User: A tyrosine projects from a helix among the greasy side chains of this site, on a TrmB family transcriptional regulator from a Thermoplasmata archaeon.

The target, possibly a single domain, is: MKRKCCCFTMEEQKSTKTLNRIFLDIFESRVKAKIYLYLLRREHDTSENIITYTGFYPSTVRKALFEMFEQNIVYRKKVKKNSKGNNPYTYYPVSPIKILRKYTKNIESKFNSVINKDGRYIKIKIEMGKGDKA

The starting 78-residue minibinder is: MKKKITLKQLKELFKFAKENYDNKSEKSEYFIREVKRYLPGIEASKEDKEILYDQLEKLVEILEFFKNIDVTIEEKKK

How do they fit together?

Reply: Every structure and binding outcome here is computed rather than measured. The binder's third helix lies against the target's helices, including that tyrosine, Tyr103, while its last strand pairs with the target strand running from Arg120 to Met128.

User: The first step edits the binder's third helix with L56R+F65Y. What happens?

Reply: Predicted affinity falls sharply. Binder Leu56 originally touches target Phe111, and binder Phe65 rests against target Ser15, Thr18, Leu19 and Ile22. A charge or hydroxyl may suit these spots poorly, but the variant cannot be placed reliably, so the cause stays open.

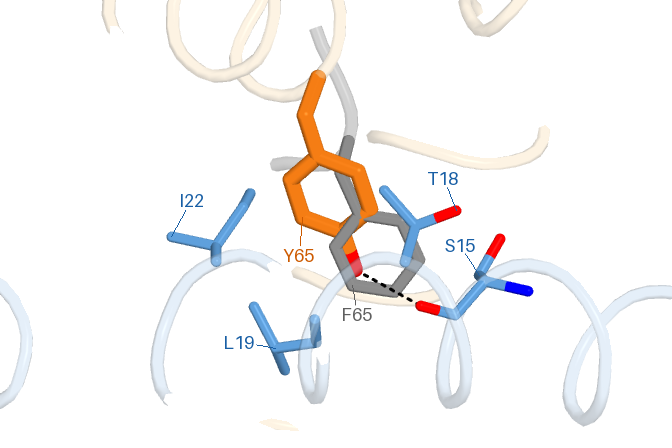
F65Y near target Leu19 and Ile22, with the old side chain gray, the new one orange and target residues blue. These views use one predicted model apiece and draw its polar contacts as dashes; the text follows the consensus of the predictions, so the two can differ.

User: What about I62L+K78Q?

Reply: The calculation strongly favors it, making this the best design so far. On the helix, Leu62 keeps target Ile22 and trades Ile26 and Tyr103 for Phe23 and Leu100. The binder's terminal Gln78 repeats the lysine's contacts. Leucine, branching farther from the backbone, plausibly fits this hydrophobic pocket better, though neither edit is tested alone.

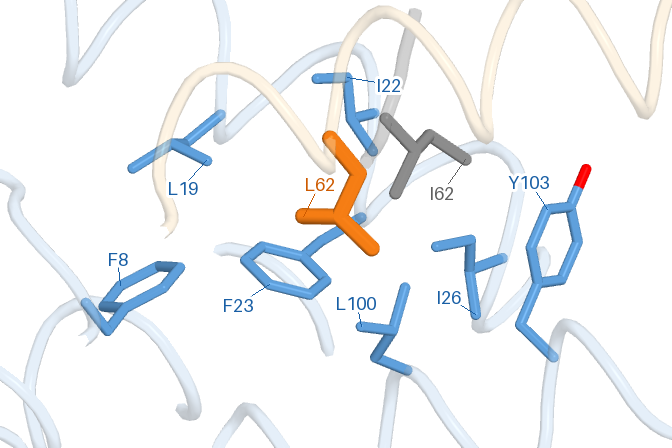
I62L among target Ile22, Phe23, Ile26, Leu100 and Tyr103.

User: Carrying both forward, what does E43D+I51E do?

Reply: It is predicted to destabilize the complex. Glu51 on the helix adds a salt bridge to target Lys110, but the shorter loop residue Asp43 loses target Asn116. Binder Phe65 and Phe66 also lose contacts along target Cys7 to Thr9, which may outweigh the new charge pair.

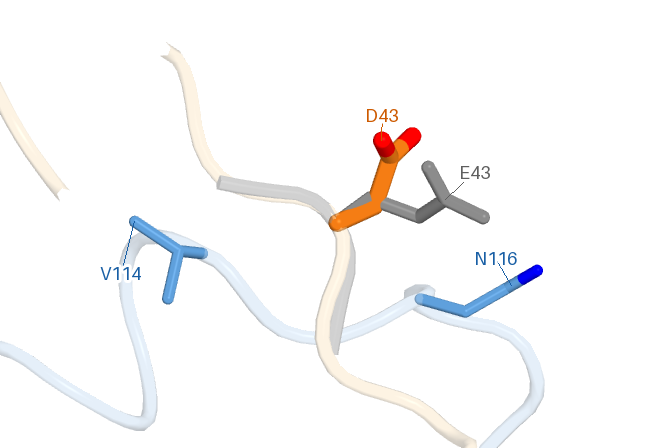
E43D beside target Val114 and Asn116.

User: And L62Q+F65P?

Reply: Predicted affinity falls steeply, and the binder shifts position. Gln62 leaves the pocket to hydrogen-bond with target Asp25, while Pro65 loses target Phe8, Ser15, Leu19 and the backbone bond to Thr9. Both edits remove hydrophobic bulk, and proline may also distort the helix end.

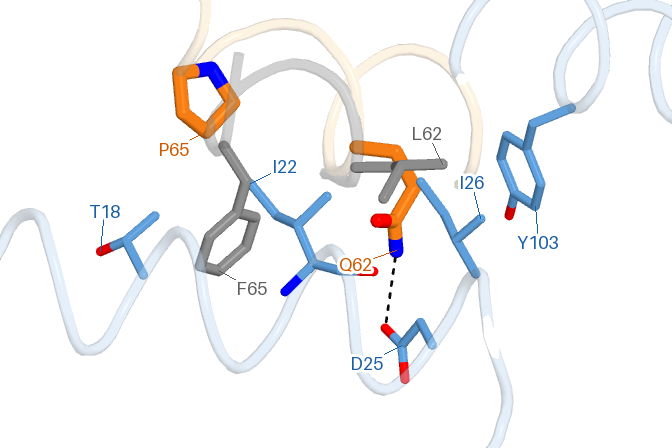
L62Q+F65P near target Thr18, Ile22, Asp25 and Tyr103, with the old binder laid onto the new pose.

User: How does Q55K+T72I fare?

Reply: Predicted affinity is essentially unchanged, so neither edit is kept. Lys55 on the helix retains target Tyr103 and Ile107 and adds a hydrogen bond to Asn106. Ile72 preserves the strand pairing and touches target Glu127. These additions seem to count for little.

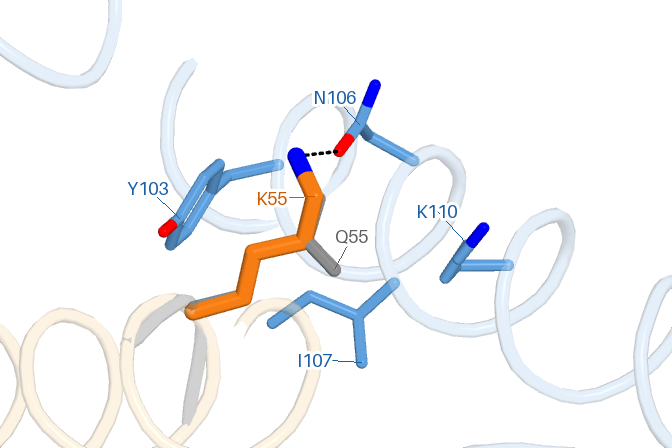
Q55K with target Tyr103, Asn106 and Ile107.

User: What comes of E43L+L59M?

Reply: The calculation disfavors it. Leu43 keeps target Val114 and Asn116, and Met59 on the helix keeps target Tyr103, Thr104 and Ile107, so local contacts don't explain the result. Farther away, binder Phe65 loses target Phe8 and Thr9.

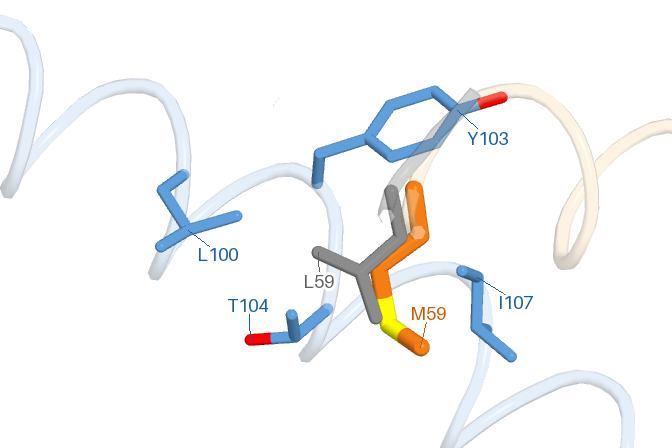
L59M against target Tyr103, Thr104 and Ile107.

User: Suppose the step is K3R+Q55K.

Reply: Predicted affinity holds level, and the pair is dropped. Arg3, near the binder's start, now touches target Arg120 but still puts positive charge beside positive charge. Lys55 again reaches target Asn106 without evident benefit.

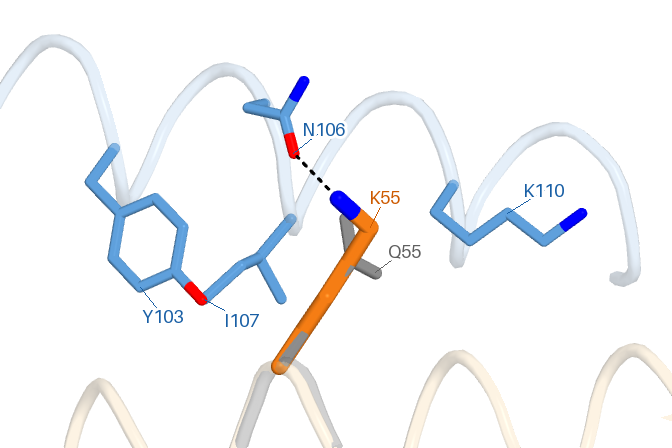
Q55K near target Asn106, Ile107 and Lys110.

User: What about Q55L+N68D?

Reply: Predicted affinity falls. Leu55 lies against target Ile107 and Lys110 but lacks glutamine's hydrogen bond to Tyr103, and the binder loop at Gly41 and Glu43 loses its backbone bonds to the target. Asp68, just before the last strand, keeps its bond to target Gly129. That makes the leucine the likelier cause, without proving it.

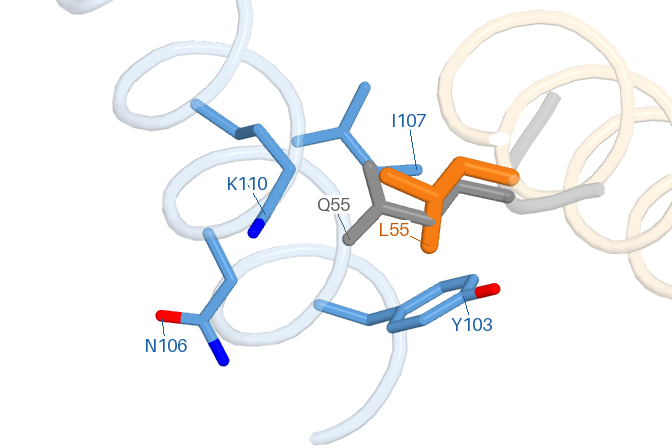
Q55L beside target Tyr103, Ile107 and Lys110.

User: And Q55K+F66N?

Reply: This pair is predicted to destabilize the complex. Binder Phe66, just past the helix, spans target Cys7, Phe8, Pro96, Ile97 and Leu100, whereas the small, polar asparagine finds no lasting partner. Lys55 behaves as in two neutral steps, so the missing ring is probably responsible.

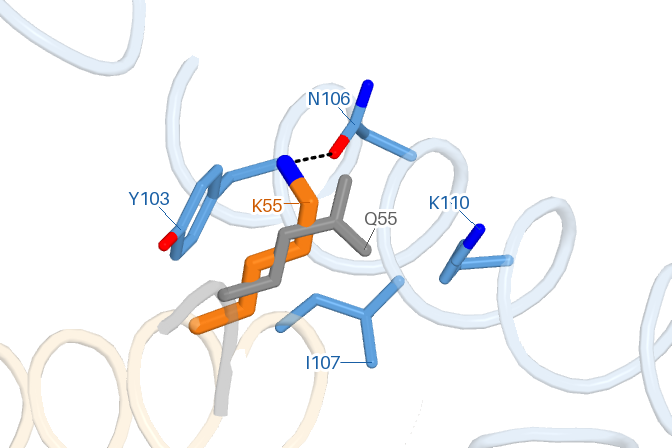
Q55K among target Tyr103, Asn106, Ile107 and Lys110.

User: How does L39F+I69Y turn out?

Reply: It is disfavored by the calculation. Loop residue Phe39 touches target Ile122 as leucine does, and Tyr69 on the strand adds target Cys7 and Ile97 to Ile126 and Met128. Yet other contacts disappear, including binder Asp48 with target Lys110. The larger rings may disturb the fit elsewhere.

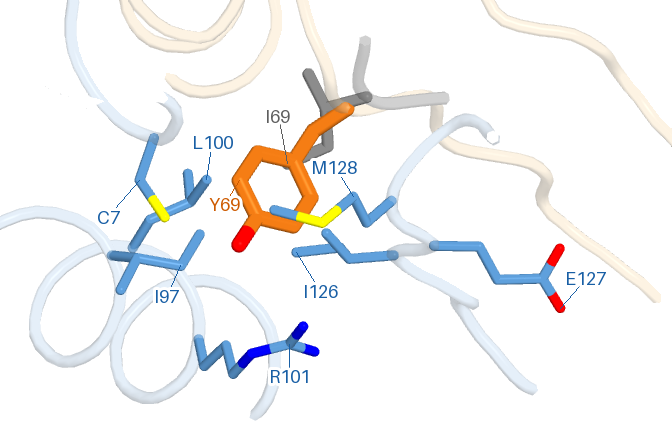
I69Y with target Cys7, Ile97, Ile126 and Met128.

User: What does L56M+L62I do?

Reply: Predicted affinity falls a long way. Met56 keeps target Phe111 but loses Ile107, and Ile62 returns to target Ile26 and Tyr103, giving up Phe23 and Leu100. This fits a preference for leucine at binder position 62, although methionine may share the cost.

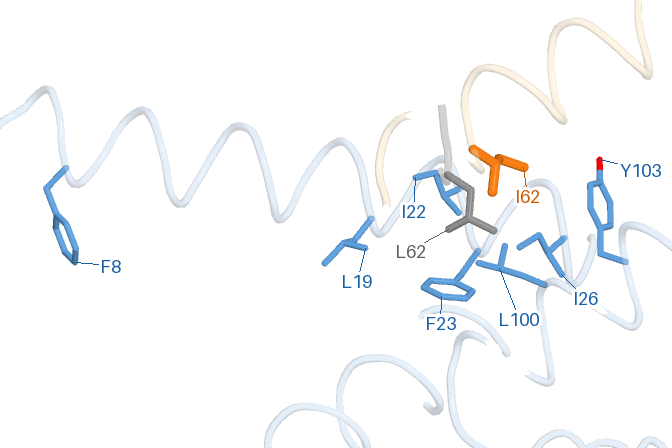
L62I among target Phe23, Ile26, Leu100 and Tyr103.

User: What about two charge reversals, E43K+K76E?

Reply: The calculation is indifferent, and neither is kept. Lys43 retains target Asn116 and the backbone bond to Val114, which needs no particular charge. Glu76 on the strand gains a hydrogen bond to target Tyr121 and a salt bridge to Lys125, but competition from water may limit their value.

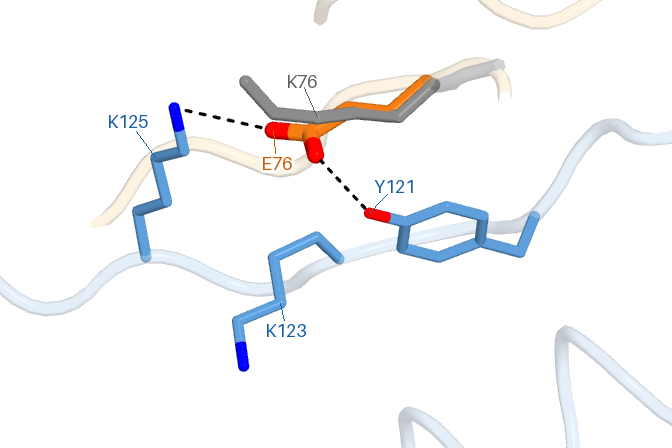
K76E beside target Tyr121, Lys123 and Lys125.

User: And K58T+N68D?

Reply: Predicted affinity rises, and this becomes the best design so far. On the helix, Thr58 replaces lysine's salt bridge to target Asp25 with a hydrogen bond, keeps Tyr103 and adds Ile26. Its hydroxyl and methyl groups seem suited to this partly polar, partly greasy spot. Asp68 makes the same backbone bond as asparagine, so the contacts point to threonine, though the step doesn't isolate it.

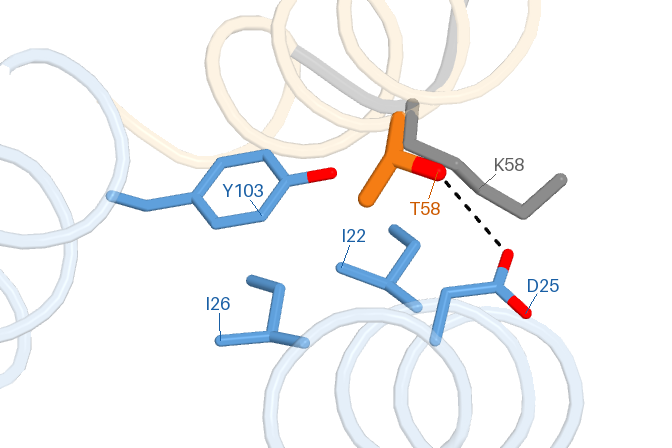
K58T with target Asp25, Ile26 and Tyr103.

User: With those retained, what follows from K3I+P40L?

Reply: The calculation strongly disfavors it and yields no dependable arrangement of the complex. Beforehand, binder Lys3 merely lies near target Arg120, and Pro40 has no persistent target partner, so contacts offer no explanation. The proline may help shape its loop.

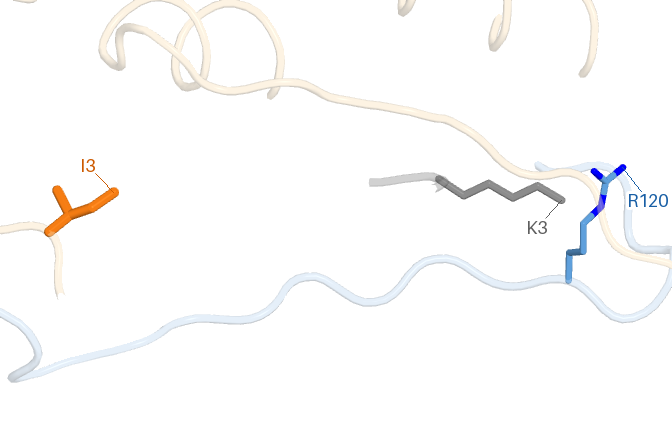
K3I near target Arg120, with the variant laid onto the earlier design's pose.

User: How about D48L+L59K?

Reply: These helix edits are predicted to destabilize the complex greatly. Leu48 keeps target Val114 but forfeits aspartate's salt bridge to Lys110. Lys59 still meets target Ile107 and adds Tyr103, yet brings charge into a hydrophobic stretch. Either mismatch could be costly.

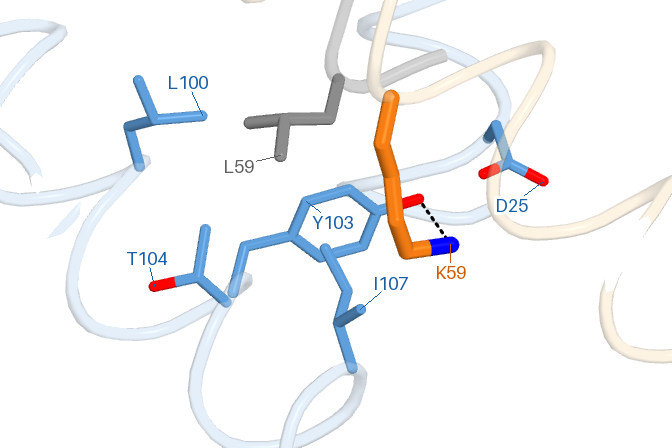
L59K near target Leu100, Tyr103 and Ile107.

User: What happens with G41V+K77E?

Reply: Predicted affinity falls sharply. Binder Gly41 makes a backbone bond to target Asn116, which valine only grazes, and binder Leu39 and Ile42 lose target Ile122. Glu77 on the strand touches target Arg120 as lysine does. The loop may need glycine's small size and flexibility.

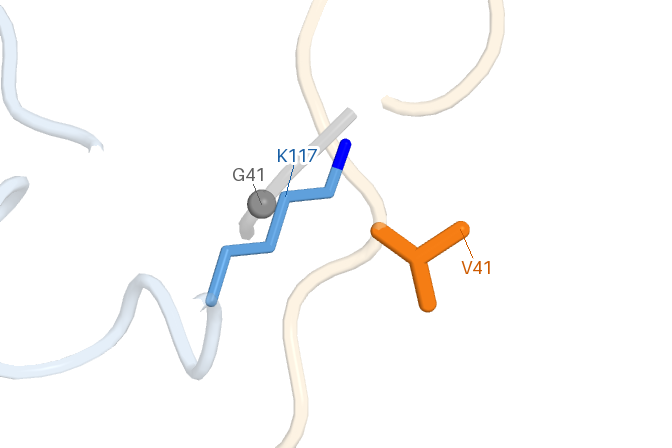
G41V near target Lys117, with the old binder laid onto the new pose.

User: And D70N+E74W, on the strand?

Reply: Predicted affinity hardly moves, so the best design so far stands. Asn70 removes a negative charge beside target Glu127, and Trp74 adds contact with target Lys125. Both preserve their backbone bonds, which seem to matter more here than the side chains.

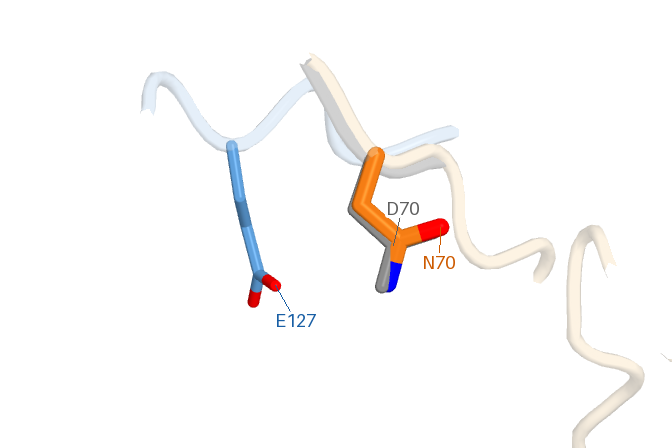
D70N beside target Glu127.

User: What does T58S+L62I give?

Reply: It is heavily disfavored by the calculation. Ser58 keeps the hydrogen bond to target Asp25 but, lacking the methyl group, loses Ile26. Ile62 retains target Ile22 and Phe23 this time, yet again misses Leu100. Small differences in shape appear important here, though the two effects can't be separated.

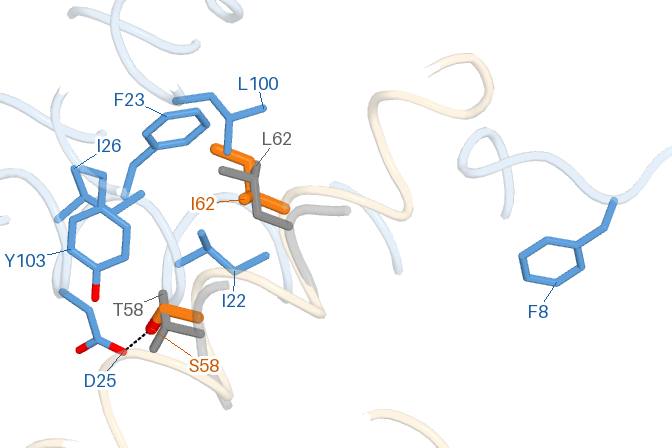
T58S+L62I among target Ile22, Phe23, Asp25, Ile26 and Leu100.

User: How does E43Y+K76Q compare?

Reply: The complex is predicted to be about as stable, and the edits are not adopted. Tyr43 keeps its backbone bond to target Val114 and still touches Asn116, but no longer hydrogen-bonds to it. Gln76 adds a hydrogen bond to target Tyr121. Both positions again look tolerant.

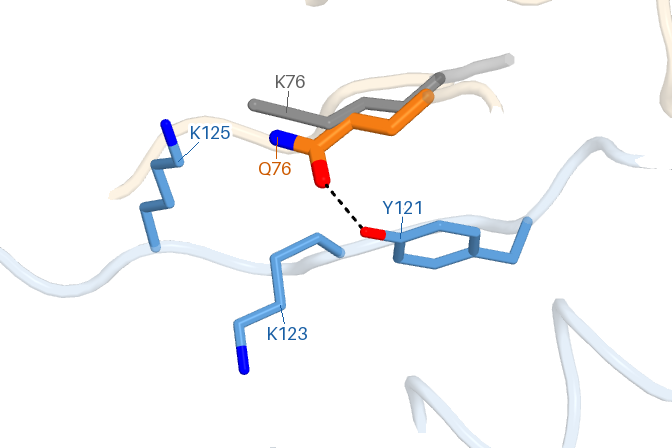
K76Q with target Tyr121, Lys123 and Lys125.

User: Which design is best overall, and what does this target want?

Reply: The best carries K58T+I62L+N68D+K78Q, with predicted affinity far above the start and a confidently modelled interface.

Its sequence is: MKKKITLKQLKELFKFAKENYDNKSEKSEYFIREVKRYLPGIEASKEDKEILYDQLETLVELLEFFKDIDVTIEEKKQ

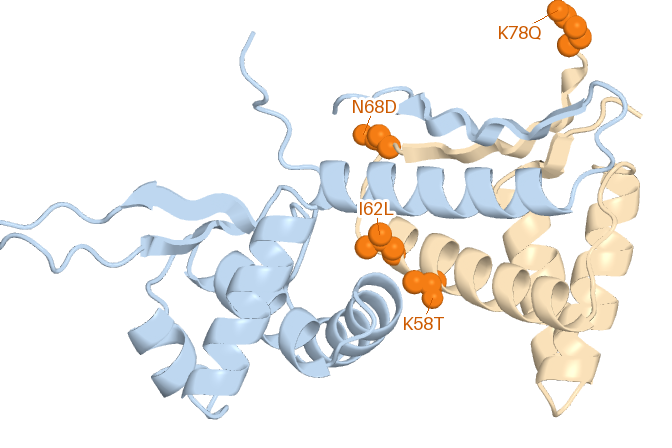
The final complex, with the target pale blue, the binder pale orange and side chains that differ from the start as orange spheres.

The predictions favor a closely fitted hydrophobic helix face. On the binder, that means leucine at 62 reaching target Phe23 and Leu100, leucines at 56 and 59 against target Ile107, and phenylalanines at 65 and 66 around target Phe8. Along the edges they favor polar binder residues: Thr58 by target Asp25, glutamine or lysine at 55 by target Tyr103, and Asp48 by target Lys110.

They also favor intact backbone pairing, both through the binder's last strand and through the loop containing Pro40 and Gly41. Side chains at binder positions 70, 72, 74 and 76 appear freer to vary, and extra contacts there bring no clear gain.

Because the edits come in pairs, these individual preferences are inferences. The calculations disfavor designs that put charge on the hydrophobic face, isoleucine or glutamine at 62, small residues in place of the phenylalanines, or extra bulk at binder positions 39 to 41.